# Editing a minibinder against a pentapeptide repeat protein

The starting design is an 84-residue minibinder set against a pentapeptide repeat-containing protein from Alphaproteobacteria, possibly one domain of it.

Target: MPEMKRVKFALLAGLATMLAPLAAHAQDASQIQSVIDGKKSCIGCNLFQASFGLADLTGRDFENARLRQADLSISTLDKANLKGANLSVANMFGVRAQNANLQNADLTDATLVGAWLGGADLTGAKLDGTLLSGAYLKTARGLTATSLSRAYCDDTTQLPAGLTSAQCRQN

Starting binder: MKSKRKAERTVDLKKFDAEASNLDDDDEDAFHPLFARRQRDIKKEIYDKALNSKSDGEVTVKITMAGVTNTQTYRLDKGKIKLV

Computed backbone of the complex, before any changes:
């Protein structure tokens, strides 16, 4: 009986450990489908790892949405509301986001290589490890020397007046 | 407990081309001339590779901007790009 008890406890412990990480990374397929179907608002939605590459997401409301590791490459986010969204590790390669609201968005380790961010609001955005090579930011708002120092950029990055690529993260 | 299945989206190549041609360039910053041409050229490259495929299947597109290469695989199904 002691050996059977140890085996049963080990199996239960192993199962609980395996399930916890999966629950943290689950997405909501019906919410992702609603975005694909053209629903304008997905506030606070769980869009983890959603495949939105090439999509027209103009004017969508993604306030506080979980877009961690989402593919938004070469999509259009003009005038989209991404305030407070979790965009960490998102692929935003070549995205167009003219006049998008990115206030307080988490862009940690996101790629914005070649992104158009004209008129976008980056006030309070977290740019730790964000890739900004080739991005257009000349008319973006809320970018500071402090936030820029946490992002990666180079001389292809078009920055607002008063900022230079020498102020970007150097390692 | 199992994770939910990923949603799937199909992009019609004719609609994709029409969306590119309907871009609004009246906004002062809507399209910086060089960037507007670049994004349109990238979409056109994807579209052309999709149209020039002689069979349904996967097409891999590599796009390089500022020395960084983005590689994406698209599935073609009867002239439509399927995003998974």
């Amino acid at each position: 009986m002691p050996e059977m008890k140890r085996v049963k406890f080990a199996l239960l412990a192993g199962l609980a450990t395996m399930l916890a990480p999966l629950a943290a990374h689950a997405q909501d397929a019906s919410q992702i489908q609603s975005v694909i179907d053209g629903k304008k608002s997905c506030i606070g939605c769980n869009l983890f790892q959603a495949s939105f590459g090439l999509a027209d997401l103009t004017g969508r409301d993604f306030e506080n949405a979980r877009l961690r590791q989402a593919d938004l490459s070469i999509s259009t986010l003009d005038k989209a509301n991404l305030k407070g969204a979790n965009l960490s590790v998102a692929n935003m390669f070549g995205v167009r986001a003219q006049n998008a609201n990115l206030q307080n968005a988490d862009l940690t380790d996101a790629t914005l290589v070649g992104a158009w961010l004209g008129g976008a609001d980056l006030t309070g955005a977290k740019l730790d490890g964000t890739l900004l090579s080739g991005a257009y930011l000349k008319t973006a708002r809320g970018l500071t020397a402090t936030s820029l120092s946490r992002a990666y950029c180079d001389d292809t990055t078009q920055l607002p007046a008063g900022l230079t690529s020498a102020q970007c993260r150097q390692n | 407990m199992k994770s939910k299945r990923k949603a799937e989206r199909t992009v019609d190549l004719k609609k994709f081309d029409a969306e590119a041609s309907n871009l609004d360039d009246d906004d002062e910053d809507a399209f910086h001339p060089l960037f507007a041409r670049r994004q349109r050229d990238i979409k056109k490259e994807i579209y052309d590779k999709a149209l020039n495929s002689k069979s349904d299947g996967e097409v891999t597109v590599k796009i390089t901007m500022a020395g960084v290469t983005n590689t994406q695989t698209y599935r073609l199904d009867k002239g439509k790009i399927k995003l998974v």

All structures and outcomes here are computed: each binding verdict is a prediction from a modeled interface, with no measurement behind it.

The binder meets the target's loops mainly with its second helix and its strands. From the helix, D29, H32 and F35 lie against target W116, while Q39, I42 and K43 gather around target I74. From the strands, I63, M65 and N70 cover target F93, and Y74 rests on target L54. Each step edits the baseline, the best design so far.

## Step 1: L23R

Binder L23, in a loop, only grazes target R96. With arginine there, the design ranks about the same. R23 finds no lasting partner, though binder F31 now lies against target W116. This loop position seems to contribute little with either side chain, and the edit is dropped.

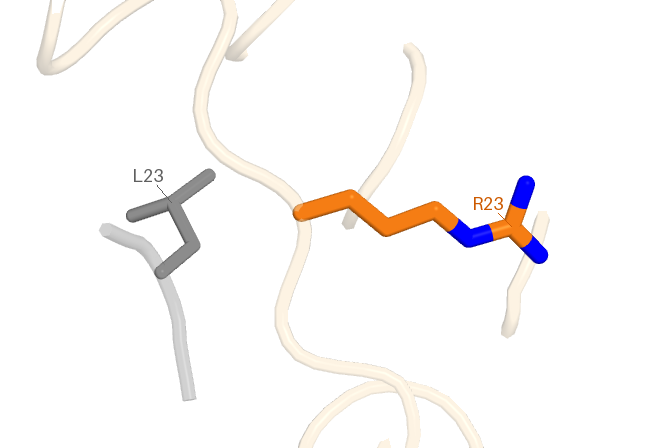
L23R, with no target residue near enough to draw; in close-ups the old side chain is gray, the new one orange and target residues blue. Here and below, any dashes link polar atoms that lie close in one sampled model; a bond that most other predictions lack is treated as absent in the text.

## Step 2: R9H+V68L

Binder R9, on the first strand, touches target I36 and A55 and hydrogen-bonds to the backbone of target G53. Binder V68, on the third strand, contacts target V113. The double variant is a poorer predicted binder and is set aside. Its placement is too uncertain to read contacts from. Histidine may lack arginine's reach, or leucine may fit badly, but the two effects cannot be separated.

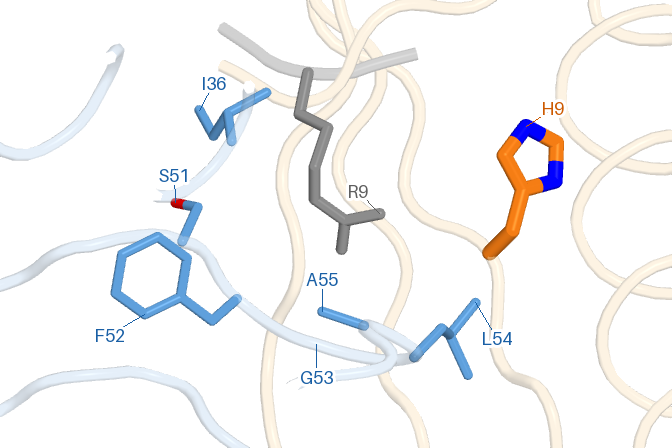
R9H laid onto the earlier design's pose, near target I36, G53 and A55.

## Step 3: V68H

Binder V68, whose partner is target V113, now changes alone. Histidine is expected to enhance affinity, and this design becomes the baseline. H68 keeps V113, reaches target L131 and hydrogen-bonds to target S133. The pose shifts, and binder H32 leaves target Y136. Histidine probably suits this mixed patch because its ring offers both a face for packing and nitrogens for hydrogen bonding.

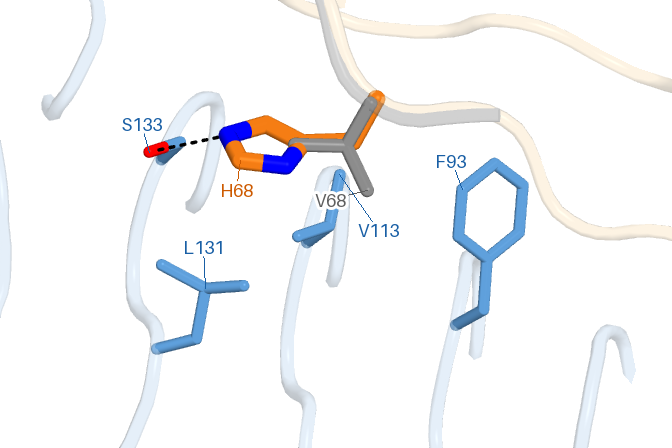
V68H among target F93, V113, L131 and S133.

## Step 4: E28Y

Binder E28, on the second helix, has only a glancing contact with target Q98. Tyrosine leaves predicted binding essentially unchanged and is not kept. Y28 settles against target W116. In the shifted pose, binder D27 gains a hydrogen bond to target Q98, while binder Q72 loses one to target S73. The gains and losses may cancel.

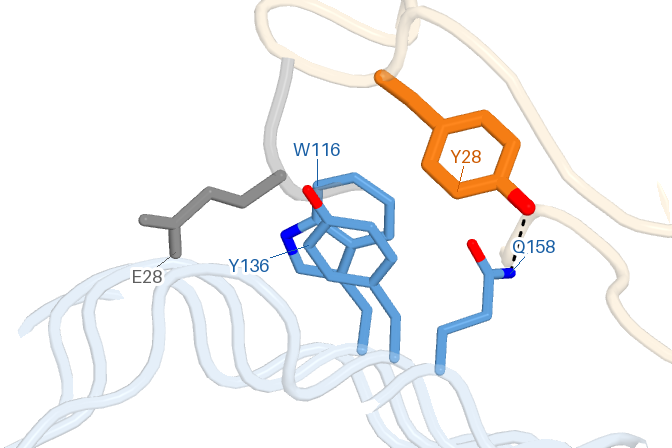
E28Y beside target W116, Y136 and Q158.

## Step 5: Y74W

Binder Y74, on the third strand, rests on target L54. The tryptophan variant ranks lower, so tyrosine stays. W74 still touches L54, but the pose moves: binder L83 loses contact with L54, and binder Q72 loses its hydrogen bond to target D71. The larger ring may displace its neighbors without finding new partners.

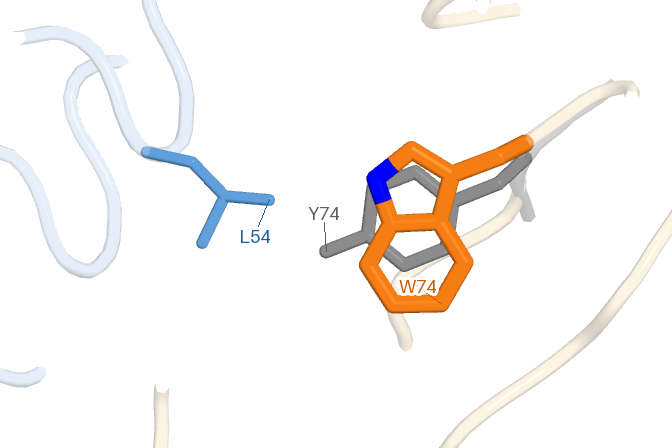
Y74W against target L54.

## Step 6: I63V

Binder I63, on the second strand, presses against target F93. With valine, predicted binding is weaker, and the edit is discarded. V63 still meets F93, but the pose shifts, separating binder A7 from target I32 and binder V84 from target S51. Valine is one carbon smaller and plausibly fills the space beside the ring less snugly.

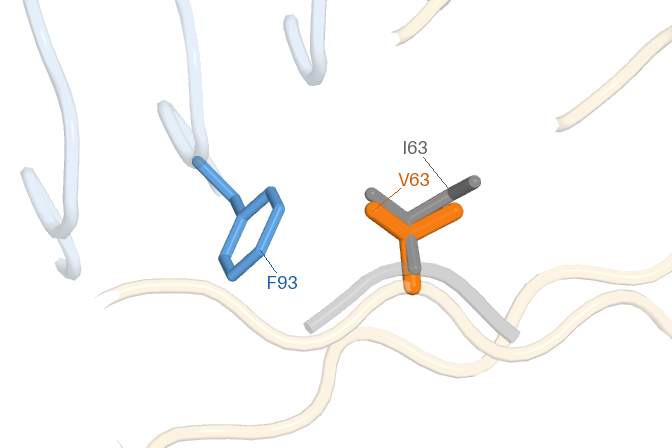
I63V against target F93.

## Step 7: E8K+Q72E

Binder E8, on the first strand, brushes target Q33 and I36. Binder Q72, on the third, hydrogen-bonds to target D71 and S73. Together the edits make no real difference to the ranking, and neither is kept. K8 has no stable contact, and E72 puts a negative charge beside the acidic D71. As the pose shifts, binder R9 loses contacts, but binder K43 gains hydrogen bonds to target T76 and the backbone of target I74, perhaps offsetting the repulsion.

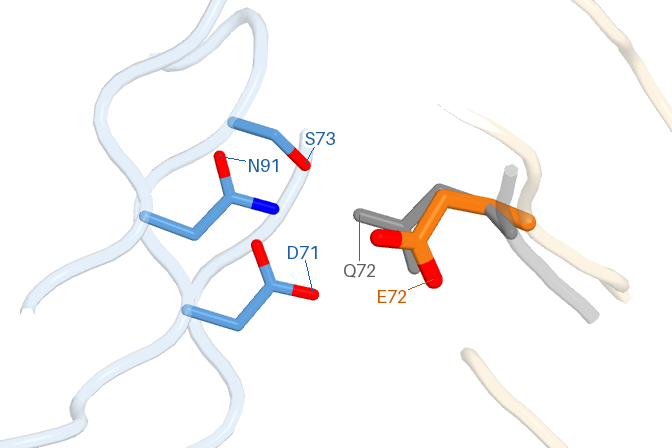
Q72E near target D71, S73 and N91.

## Step 8: D29E

In the current baseline, binder D29 on the second helix forms a salt bridge with target R96. Lengthening it to glutamate gives a better predicted binder, which takes over as the baseline. Yet E29 gives up the bridge and only skims target Q158, and binder A7 loses target I32 as the pose moves. The contacts do not explain the gain. Glutamate generally favors helices more than aspartate does, which might contribute.

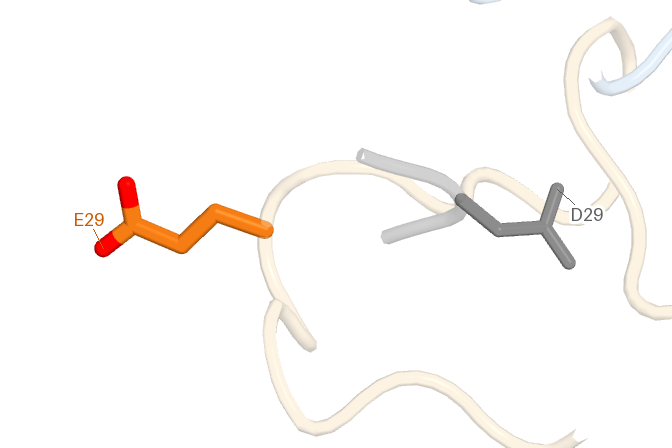
D29E, with no target residue close enough to be shown.

## Step 9: F31L+H32F

These edits are neighbors on the second helix. Binder F31 lies on target W116, while binder H32 now has no consistent contact. The pair ranks higher and joins V68H and D29E in the baseline.

L31 keeps W116, and F32 packs against target R96, Q98 and W116. In the new pose, binder D26 forms a salt bridge with target K138 and binder E28 meets target W116 and Y136, while binder R9 loses contacts. A phenyl ring plausibly suits the flat surfaces of tryptophan and arginine, although neither edit can be credited alone.

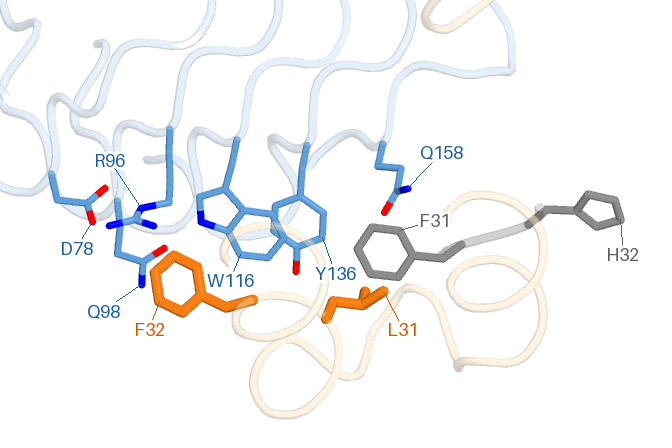
F31L+H32F near target R96, Q98, W116 and Y136.

## Step 10: L13F

Binder L13 sits in a loop without a steady target partner. Phenylalanine is expected to reduce affinity sharply, so leucine remains. F13 has no steady partner either, and binder F35 even gains contacts with target V95 and R96. The interface contacts do not account for the drop; the bulkier ring may disturb the binder's own packing.

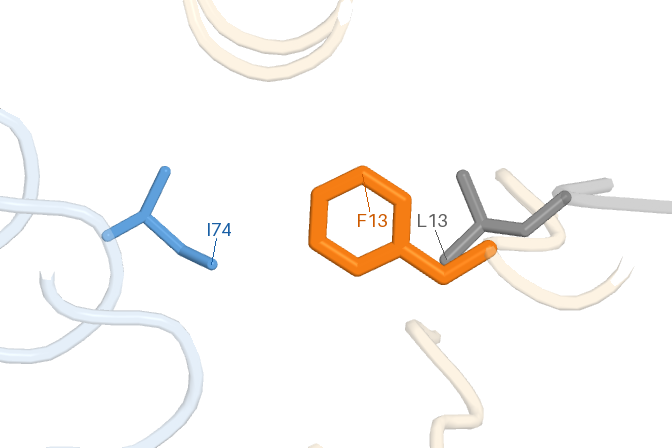
L13F with target I74 nearby.

## Step 11: L31I

Binder L31 contacts target W116. Its isomer isoleucine ranks worse and is not adopted. I31 touches both W116 and target Y136, while binder I63 loses target I74. Branching next to the backbone may fit this helical position less comfortably, despite the added partner.

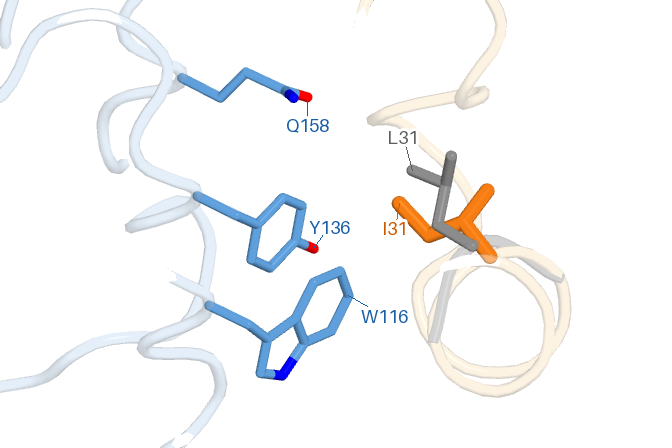
L31I beside target W116, Y136 and Q158.

## Step 12: Q39T+I63W

Binder Q39, on the second helix, lies against target I74 and hydrogen-bonds to target T76 and the backbone of target I74 and S75. Binder I63 touches target I74 and F93. With both replaced, predicted binding is much weaker, and the baseline stands.

T39 loses those bonds and just reaches target G94, while W63 keeps both partners. The pose shifts, breaking the salt bridge from binder D26 to target K138 and a hydrogen bond from binder K43 to the backbone of target L54. Threonine may be too short, tryptophan too bulky, or both.

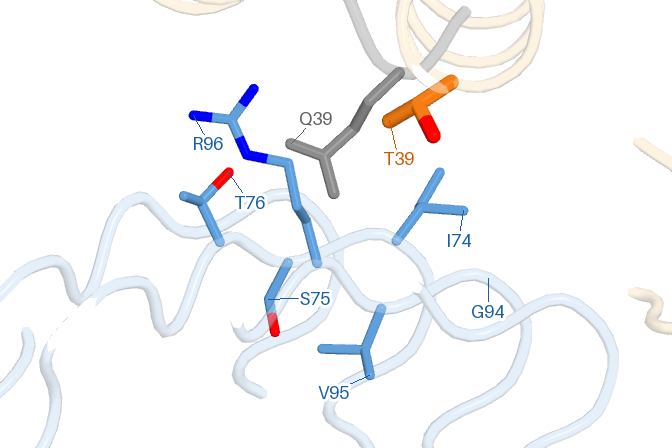
Q39T near target I74, S75, T76 and G94.

## Step 13: F35Y

Binder F35, on the second helix, sits against target W116. The tyrosine version ranks level with the baseline and is not carried forward. Y35 retains W116 and adds a hydrogen bond to target Q158. That bond may do little more than replace bonds to water.

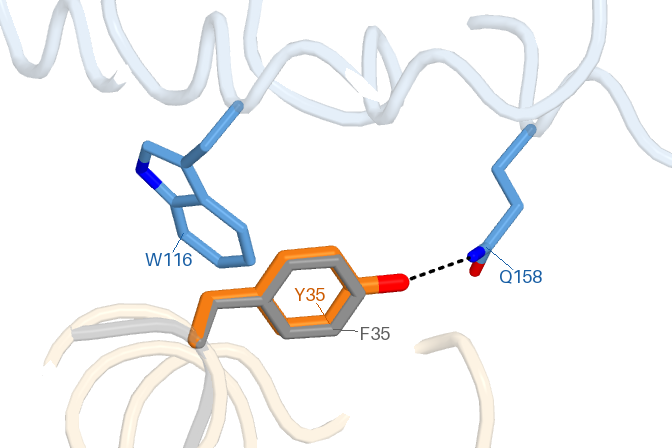
F35Y with target W116 and Q158.

## Step 14: D26T

Binder D26, in a loop, makes the salt bridge to target K138. Threonine has little effect on predicted affinity, and aspartate is retained. T26 hardly reaches K138, while binder L31 picks up target Y136. Either the bridge is worth little, as is common for exposed charge pairs, or the new packing compensates.

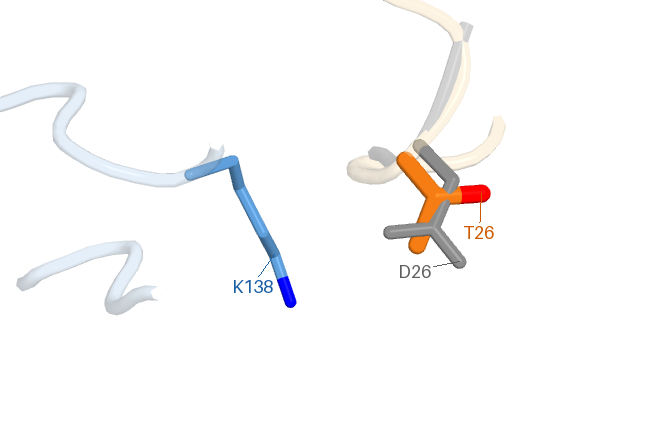
D26T near target K138.

## Step 15: Q39N

Binder Q39, with its hydrogen bonds along target I74, S75 and T76, is shortened to asparagine. The ranking holds about steady, so glutamine stays. N39 still touches I74 but bonds to the backbone of target G94, as binder R38 now does too. Binder K43 loses its bond to T76. The shorter amide apparently finds a comparable arrangement.

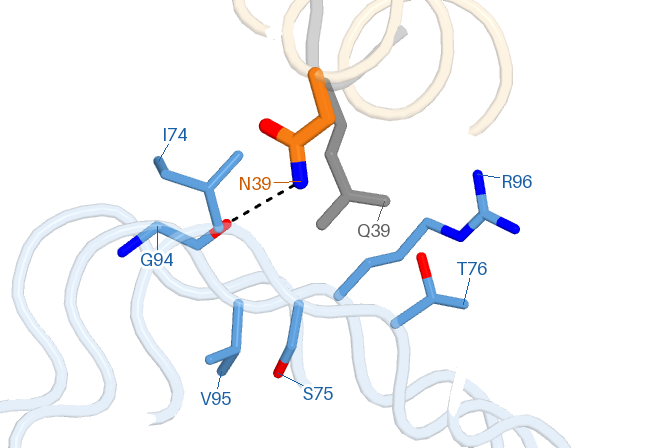
Q39N among target I74, S75, T76 and G94.

## The resulting design

The best design is the one from step 9, carrying D29E+F31L+H32F+V68H. It ranks far better than the start, and its interface is predicted with confidence.

Final binder: MKSKRKAERTVDLKKFDAEASNLDDDDEEALFPLFARRQRDIKKEIYDKALNSKSDGEVTVKITMAGHTNTQTYRLDKGKIKLV

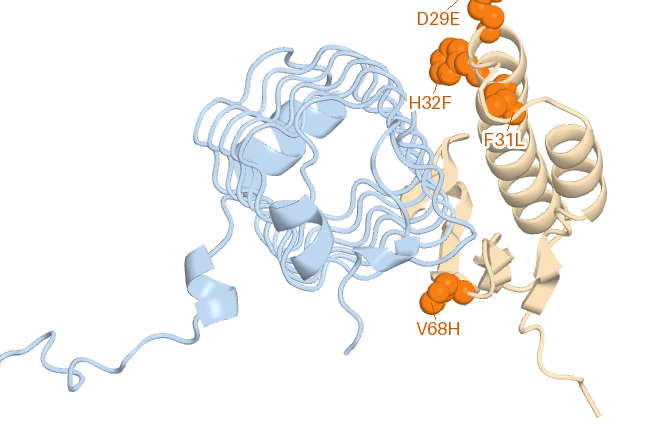
The whole final complex, with the target pale blue, the binder pale orange and side chains that differ from the start as orange spheres.

## What this target wants

The predictions favor nonpolar cover over target W116: leucine at binder 31 together with phenylalanine at 32, which also reaches target R96 and Q98, and phenylalanine or tyrosine at 35. Around target I74 and F93, they favor isoleucine at binder 63, alongside the untested I42 and M65, and an amide at 39 that can bond to the target's backbone. Histidine at binder 68 suits target V113, L131 and S133, and tyrosine at 74 suits target L54. Glutamate is preferred to aspartate at binder 29, for unclear reasons.

The predictions disfavor valine at binder 63, isoleucine at 31, tryptophan at 74 and especially phenylalanine at 13. R9H+V68L and Q39T+I63W are disfavored as pairs. Salt bridges from binder 26 and 29 appear dispensable, and an added contact does not reliably mean stronger predicted binding.